Reshaping a nanobody against a viral histone-like protein

The starting design was a 121-residue nanobody directed at a viral histone-like protein from Bacteroidota. Every structure and binding outcome described here was computed, not measured.

Target: MAVFYNKMQRKNPSKPAEPAKWYPVLRRVEMMKEKDVAHHISDETTLNPKEAEMAISQLKKVLIAALLNGQSVQLGDWGTFHLTLSSEGVATEAEVSPAQVKKINIRFQAGKELQEAIDKAQFIEASSLSK

Starting nanobody: QVQLVESGGGLVQAGGSLRLSCAASGYTLYDHVTGWFRQAPGKEREGVAAMNAGGPGTLYADSVKGRFTISRDKGKNTVYLQMDSLKPEDTATYYCAALPDGDRYKPEFHWGQGTQVTVSS

The predicted pose of the binder on its target:
């Protein structure tokens, strides 16, 4: 399992007089799409690909409904979905209203299971594999 | 112990095709980063194509993108390099490589012995 990266030179916008620094920047390779996810689930379970697609679709619907019902959704030690609000302030409690809300944010908090699995990855410079 | 054995090299005319194979013993290629490297005489070994473990994620050198395709057969524990529209500049010894589990910051590849590809004009 590997995390691929490129070496990139960047300036700090808060300190424009300082020399640019070099950073490791994530290199993504391909996007796995929902049908590909369903295929992988099918390969490792008794579900056929169509049954796996239906399960994914239902999961998405359950997540939406639960969040809109004011619930957080926890998937074991893997992660939790919840909402937050972004809003402007007002001077007094009496002035508080939903009109202050600029955005409802959808948040995900990785759990121990997910974070520990990702932390085991080896780092490989992408150019070492594909110059 | 891990062994990687390349095959499918040979002599081909420019514009032709070859398919390289790499069979593994001692571990499962699908679970590891695998790739193809090449080395022409008097030049450094360079990465040609690679796949990440467990998925379709691929990387290609710009010089071969659109002409070469890396793939795997999980059931045969084999990785392939399909080489189309071959050019004389593709002439090199081609090496299969795999990354076993190991140090997070100091990856060390295991290498095959190589197979010669010669493209005549």

Residues are numbered sequentially along each chain, not by an antibody scheme, and belong to the nanobody unless assigned to the target. CDR2 lay across the target's N-terminal strand, with Leu59 nestled among target Phe4, Arg27, Val29, Ala126 and Leu129. CDR3 followed the strand from target Gln122 to Ile124, while the framework met the target's C-terminal tail. Each variant was built from, and compared with, the best design so far, called the incumbent.

Following substitution of asparagine in place of Thr28, leucine in place of Asn52, serine in place of Pro100 and tyrosine in place of Phe109, the nanobody was predicted to bind more tightly. Leu52 gave up a hydrogen bond to the backbone of target Ala2, but extended its nonpolar contact from target Phe4 to Val29. Ser100 kept the backbone bond to target Gln122, Tyr109 stayed against target Leu129, and Asn28 made no lasting contact. No one substitution could be credited, and all four entered the incumbent.

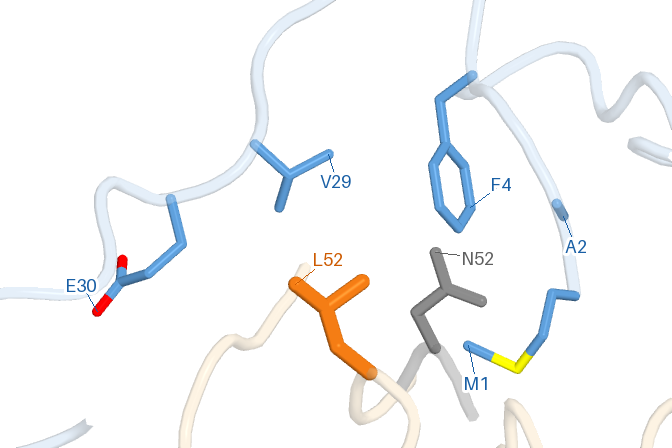
Leucine in place of Asn52 near target Ala2, Phe4 and Val29, with the old side chain gray, the new one orange and target residues blue. Each close-up shows one of several predicted models, with close polar atoms joined by dashes; the discussion ignores those that don't recur across predictions.

The variant with proline in place of both Ala50 and Gly57 was dropped, its predicted binding being far worse. No reliable complex emerged. Ala50 had rested on target Leu129, and Gly57 had grazed target Glu30. Proline restricts the backbone and removes its amide hydrogen, so either substitution might have distorted CDR2.

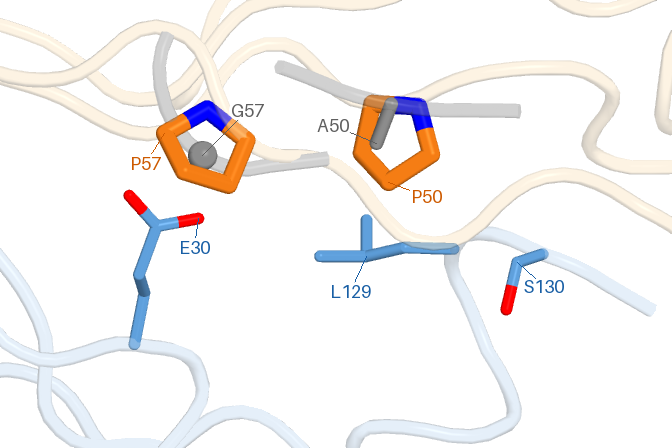
Proline in place of Ala50 and Gly57, with target Glu30, Leu129 and Ser130.

For lysine in place of Asp31, proline in place of Leu52, alanine in place of Gly102 and asparagine in place of Pro107, predicted affinity was lower than the incumbent's. Pro52 retained leucine's partners, while positions 31 and 102 remained peripheral. Asn107 traded packing on target Ile124 for a hydrogen bond to the backbone of target Phe123. That trade may have been costly, although new contacts from Tyr30 and Val33 blurred the explanation.

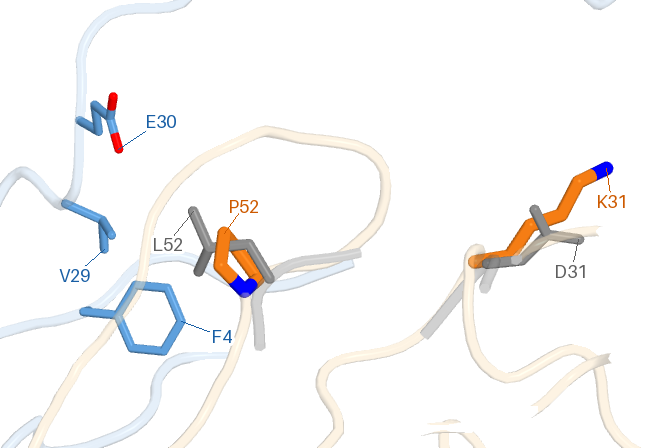
Proline in place of Leu52 and lysine in place of Asp31, with target Phe4, Val29 and Glu30.

Carrying asparagine in place of Leu52 and leucine in place of Gly54, the nanobody formed a stronger predicted interaction and became the incumbent. Gly54 had offered only a backbone bond to target His40. Leu54 kept it and added packing against that histidine and target Met1 and Met32. Nearby, Thr58 gained a backbone bond to target Glu30. Since the restored Asn52 lost contact with target Val29, the new leucine seemed the likelier source of the gain, though it was not tested alone.

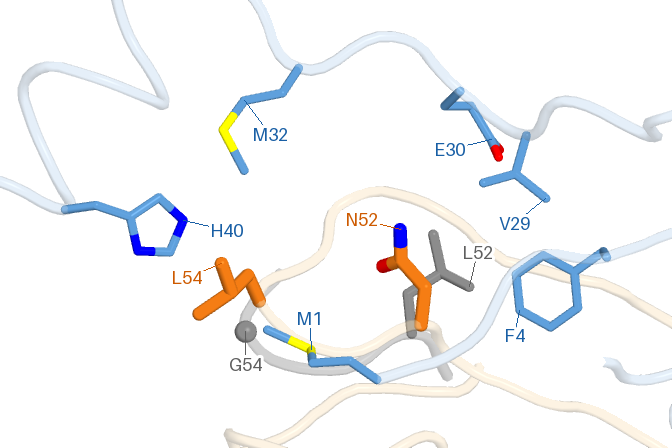
Asparagine in place of Leu52 and leucine in place of Gly54, with target Phe4, Val29, Met32 and His40.

With asparagine in place of Asp31 and arginine in place of Pro56, the modelled grip was about the same, and the incumbent stood. Asn31 made no lasting contact. Arg56 exchanged proline's packing on target Met31 and Met32 for a backbone bond to target Glu30. Asn52 and Gly57 also bonded to that glutamate while Thr58 let go, so gains and losses may have cancelled.

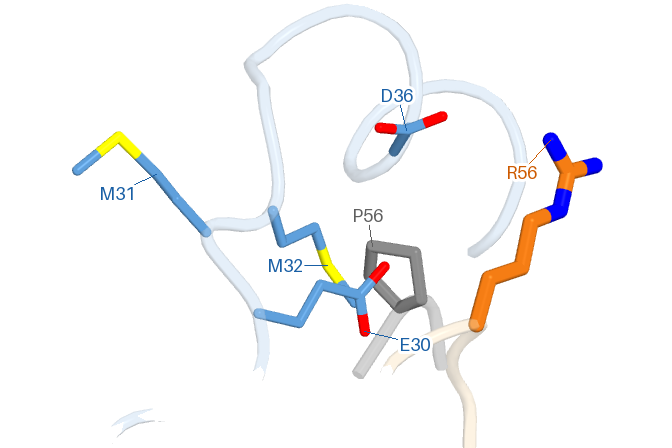
Arginine in place of Pro56, with target Glu30, Met31, Met32 and Asp36.

Following the introduction of leucine in place of Tyr30, phenylalanine in place of Pro56 and glutamine in place of Ser100, tighter binding was predicted, and all three were carried forward. Phe56 stayed on target Met32 and reached Asp36 in the adjoining target helix, leaving Met31. Position 30 had no persistent contact before or after, and Gln100 preserved the backbone bond to target Gln122. The ring's longer reach was a plausible, but unisolated, contributor.

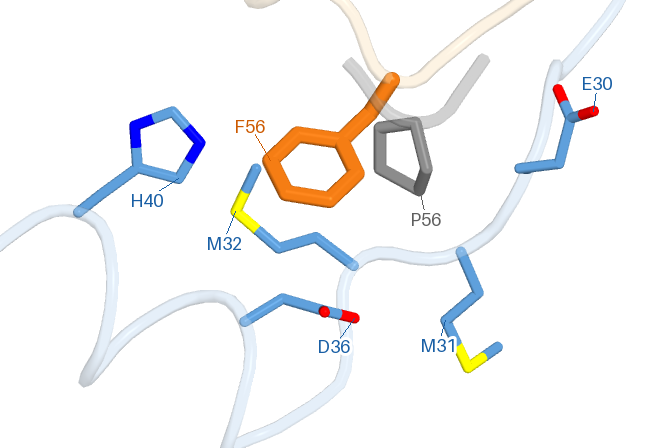
Phenylalanine in place of Pro56, with target Met31, Met32 and Asp36.

The variant with tryptophan in place of Val33, tyrosine in place of Ala50, valine in place of Asn52 and serine in place of Phe56 was set aside as a much weaker predicted binder. Trp33 kept valine's partners, target Phe4 and Ile124. Tyr50 now also touched that phenylalanine, while Val52 moved from it to target Val29. Ser56 lost the ring's packing, gaining a backbone bond to target Glu30. Two bulky rings may have crowded the interface, since Gly47 and Thr58 lost their hydrogen bonds to the target.

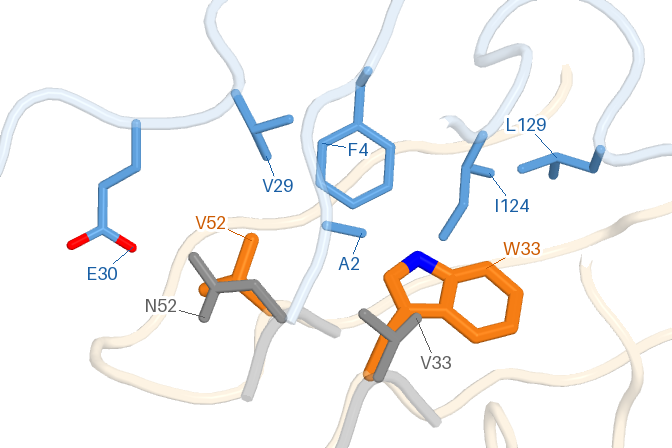
Tryptophan in place of Val33 and valine in place of Asn52, with target Phe4, Val29 and Ile124.

For serine in place of Val33 and glutamate in place of Leu99, predicted affinity fell steeply, and no dependable binding arrangement was found. Both original side chains had packed on target Ile124, with Val33 also meeting target Phe4. Polar replacements probably suited this hydrophobic surface poorly.

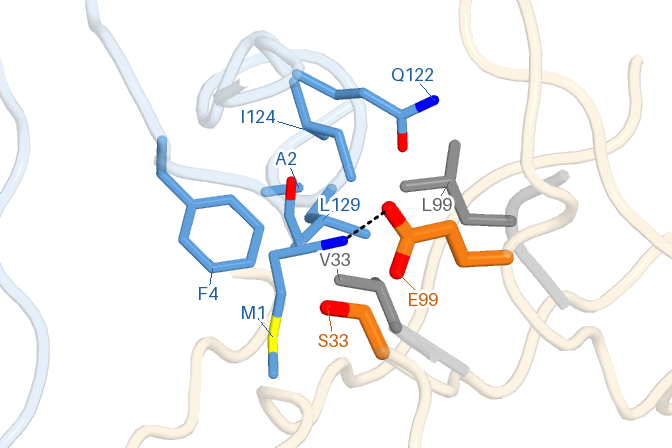
Serine in place of Val33 and glutamate in place of Leu99, with target Phe4, Gln122 and Ile124.

Carrying leucine in place of Phe56 and isoleucine in place of Leu99, the nanobody matched the incumbent's predicted binding without displacing it. Leu56 still met target Met32 and Asp36, and Ile99 still met target Gln122 and Ile124. Both sites apparently accepted another nonpolar shape, and position 56 did not require a ring.

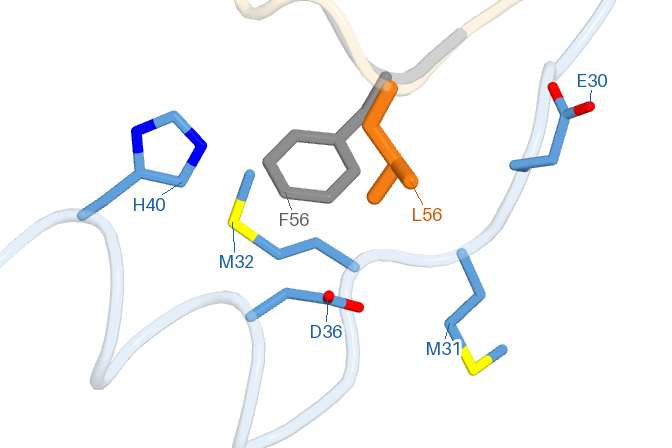
Leucine in place of Phe56, with target Met32 and Asp36.

With tryptophan in place of Val33, glycine in place of Ala50, isoleucine in place of Gly57 and methionine in place of Leu99, the modelled grip was far poorer. The complex was too uncertain for contacts to be read. The substitutions affected residues facing target Phe4, Ile124 and Leu129 at once, and tryptophan again fared badly even with more room at position 50.

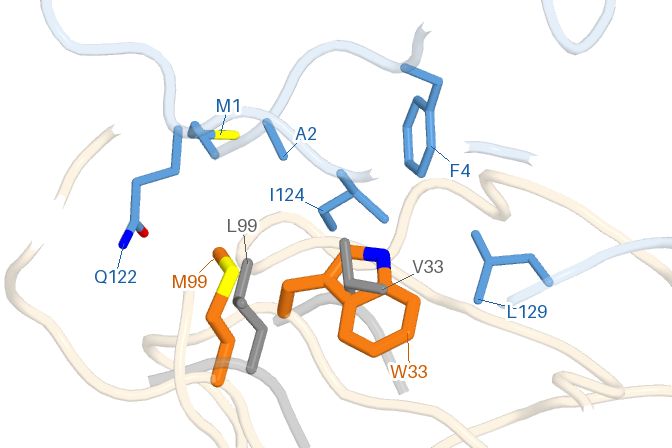
Tryptophan in place of Val33 and methionine in place of Leu99, with target Phe4, Ile124 and Leu129.

Following substitution of aspartate in place of both Thr58 and Gln100, and glutamate in place of Asp101, much looser binding was predicted. Thr58 had made two hydrogen bonds to target Glu30, whereas Asp58 made none, perhaps because the two carboxylates repelled. Positions 100 and 101 kept their relation to target Gln122, but Gly47 and Ala61 released target Lys131.

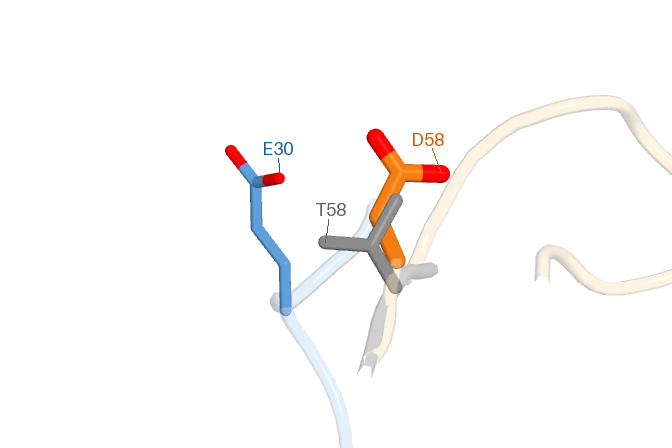
Aspartate in place of Thr58, with target Glu30.

The variant with methionine in place of Asp31, tyrosine in place of Val33 and valine in place of Arg104 was discarded, with far worse predicted binding and no trustworthy docked structure. Arg104 had donated hydrogen bonds to the backbones of target Asp119 and Ala121, which valine's side chain cannot do. Bulk at position 33 was an equally reasonable suspect.

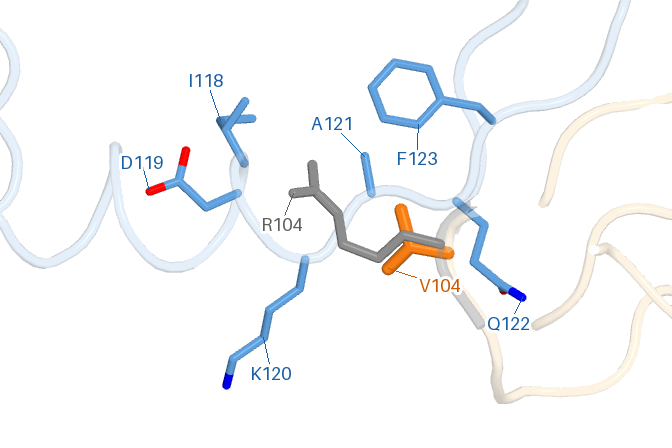
Valine in place of Arg104, with target Asp119, Ala121 and Phe123.

For isoleucine in place of Ala53, asparagine in place of Leu54 and histidine in place of Thr58, predicted affinity was much lower. Ile53 packed on target Met1, and His58 preserved both bonds to target Glu30. However, Asn54 only brushed target Met32 and His40, while Val33 left target Ile124 and Asn52 left target Phe4. Lost nonpolar packing offered the simplest explanation.

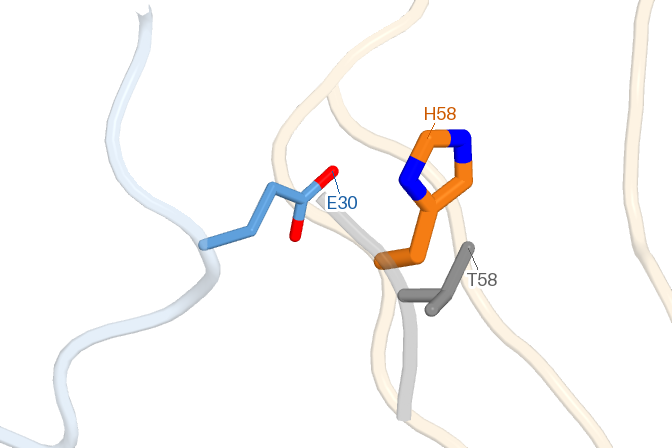
Histidine in place of Thr58, with target Glu30.

Carrying asparagine in place of Ala50 and lysine in place of Asp101, the nanobody formed a much weaker predicted interaction. Asn50 still touched target Leu129, and Lys101 remained marginal. Yet Asn52 lost target Phe4, and Gly47 and Ala61 lost contacts with the target's tail. An amide against leucine may have unsettled the fit, though the charge reversal could also have mattered.

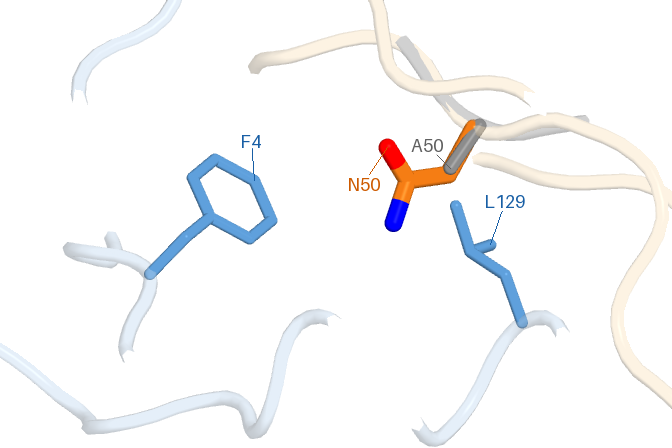
Asparagine in place of Ala50, with target Phe4 and Leu129.

With threonine in place of Leu54, lysine in place of Gly57 and asparagine in place of Leu59, the modelled grip weakened sharply, leaving no credible placement. Both leucines had covered largely nonpolar surfaces, and Leu59 had bridged the target's N- and C-terminal segments. Shorter, polar side chains probably could not replace them.

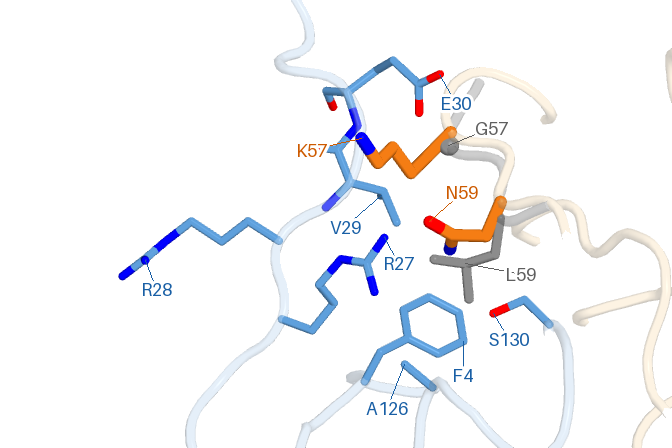
Asparagine in place of Leu59 and lysine in place of Gly57, laid onto the incumbent's pose beside target Phe4, Arg27, Val29 and Glu30.

The best design overall was the incumbent that introduced Phe56. It differed from the start by Asn28, Leu30, Leu54, Phe56, Gln100 and Tyr109, and was predicted to bind far better, through a confidently modelled interface.

Final nanobody: QVQLVESGGGLVQAGGSLRLSCAASGYNLLDHVTGWFRQAPGKEREGVAAMNALGFGTLYADSVKGRFTISRDKGKNTVYLQMDSLKPEDTATYYCAALQDGDRYKPEYHWGQGTQVTVSS

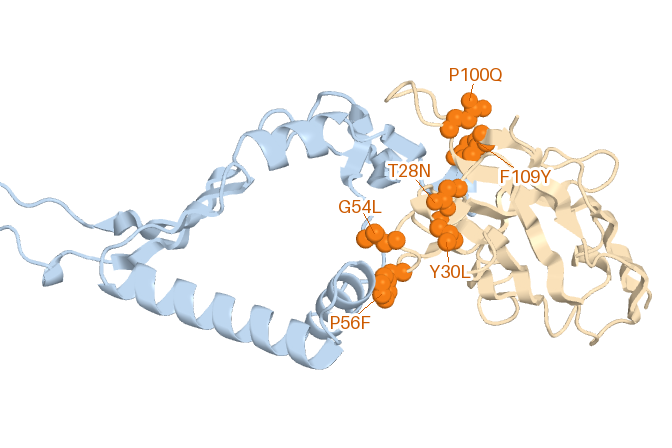
The final complex, with the target pale blue, the nanobody pale orange and side chains differing from the start as orange spheres.

The predictions favored compact, nonpolar side chains over target Phe4, Ile124 and Leu129: valine at 33, alanine at 50, leucine at 59, and leucine or isoleucine at 99. Around target Met32, they favored leucine at 54 and phenylalanine or leucine at 56. Hydrogen bonds framed this packing, linking Thr58 to target Glu30, Arg104 to the backbone from target Asp119 to Phe123, and Gly47 to target Lys131. Position 100 bonded through its backbone and accepted several side chains. Although substitutions were always tested in groups, the results argued against rings at 33, replacing Ala50 or Gly57, an acid at 58, losing Arg104, and polar residues at 33, 54, 59 or 99.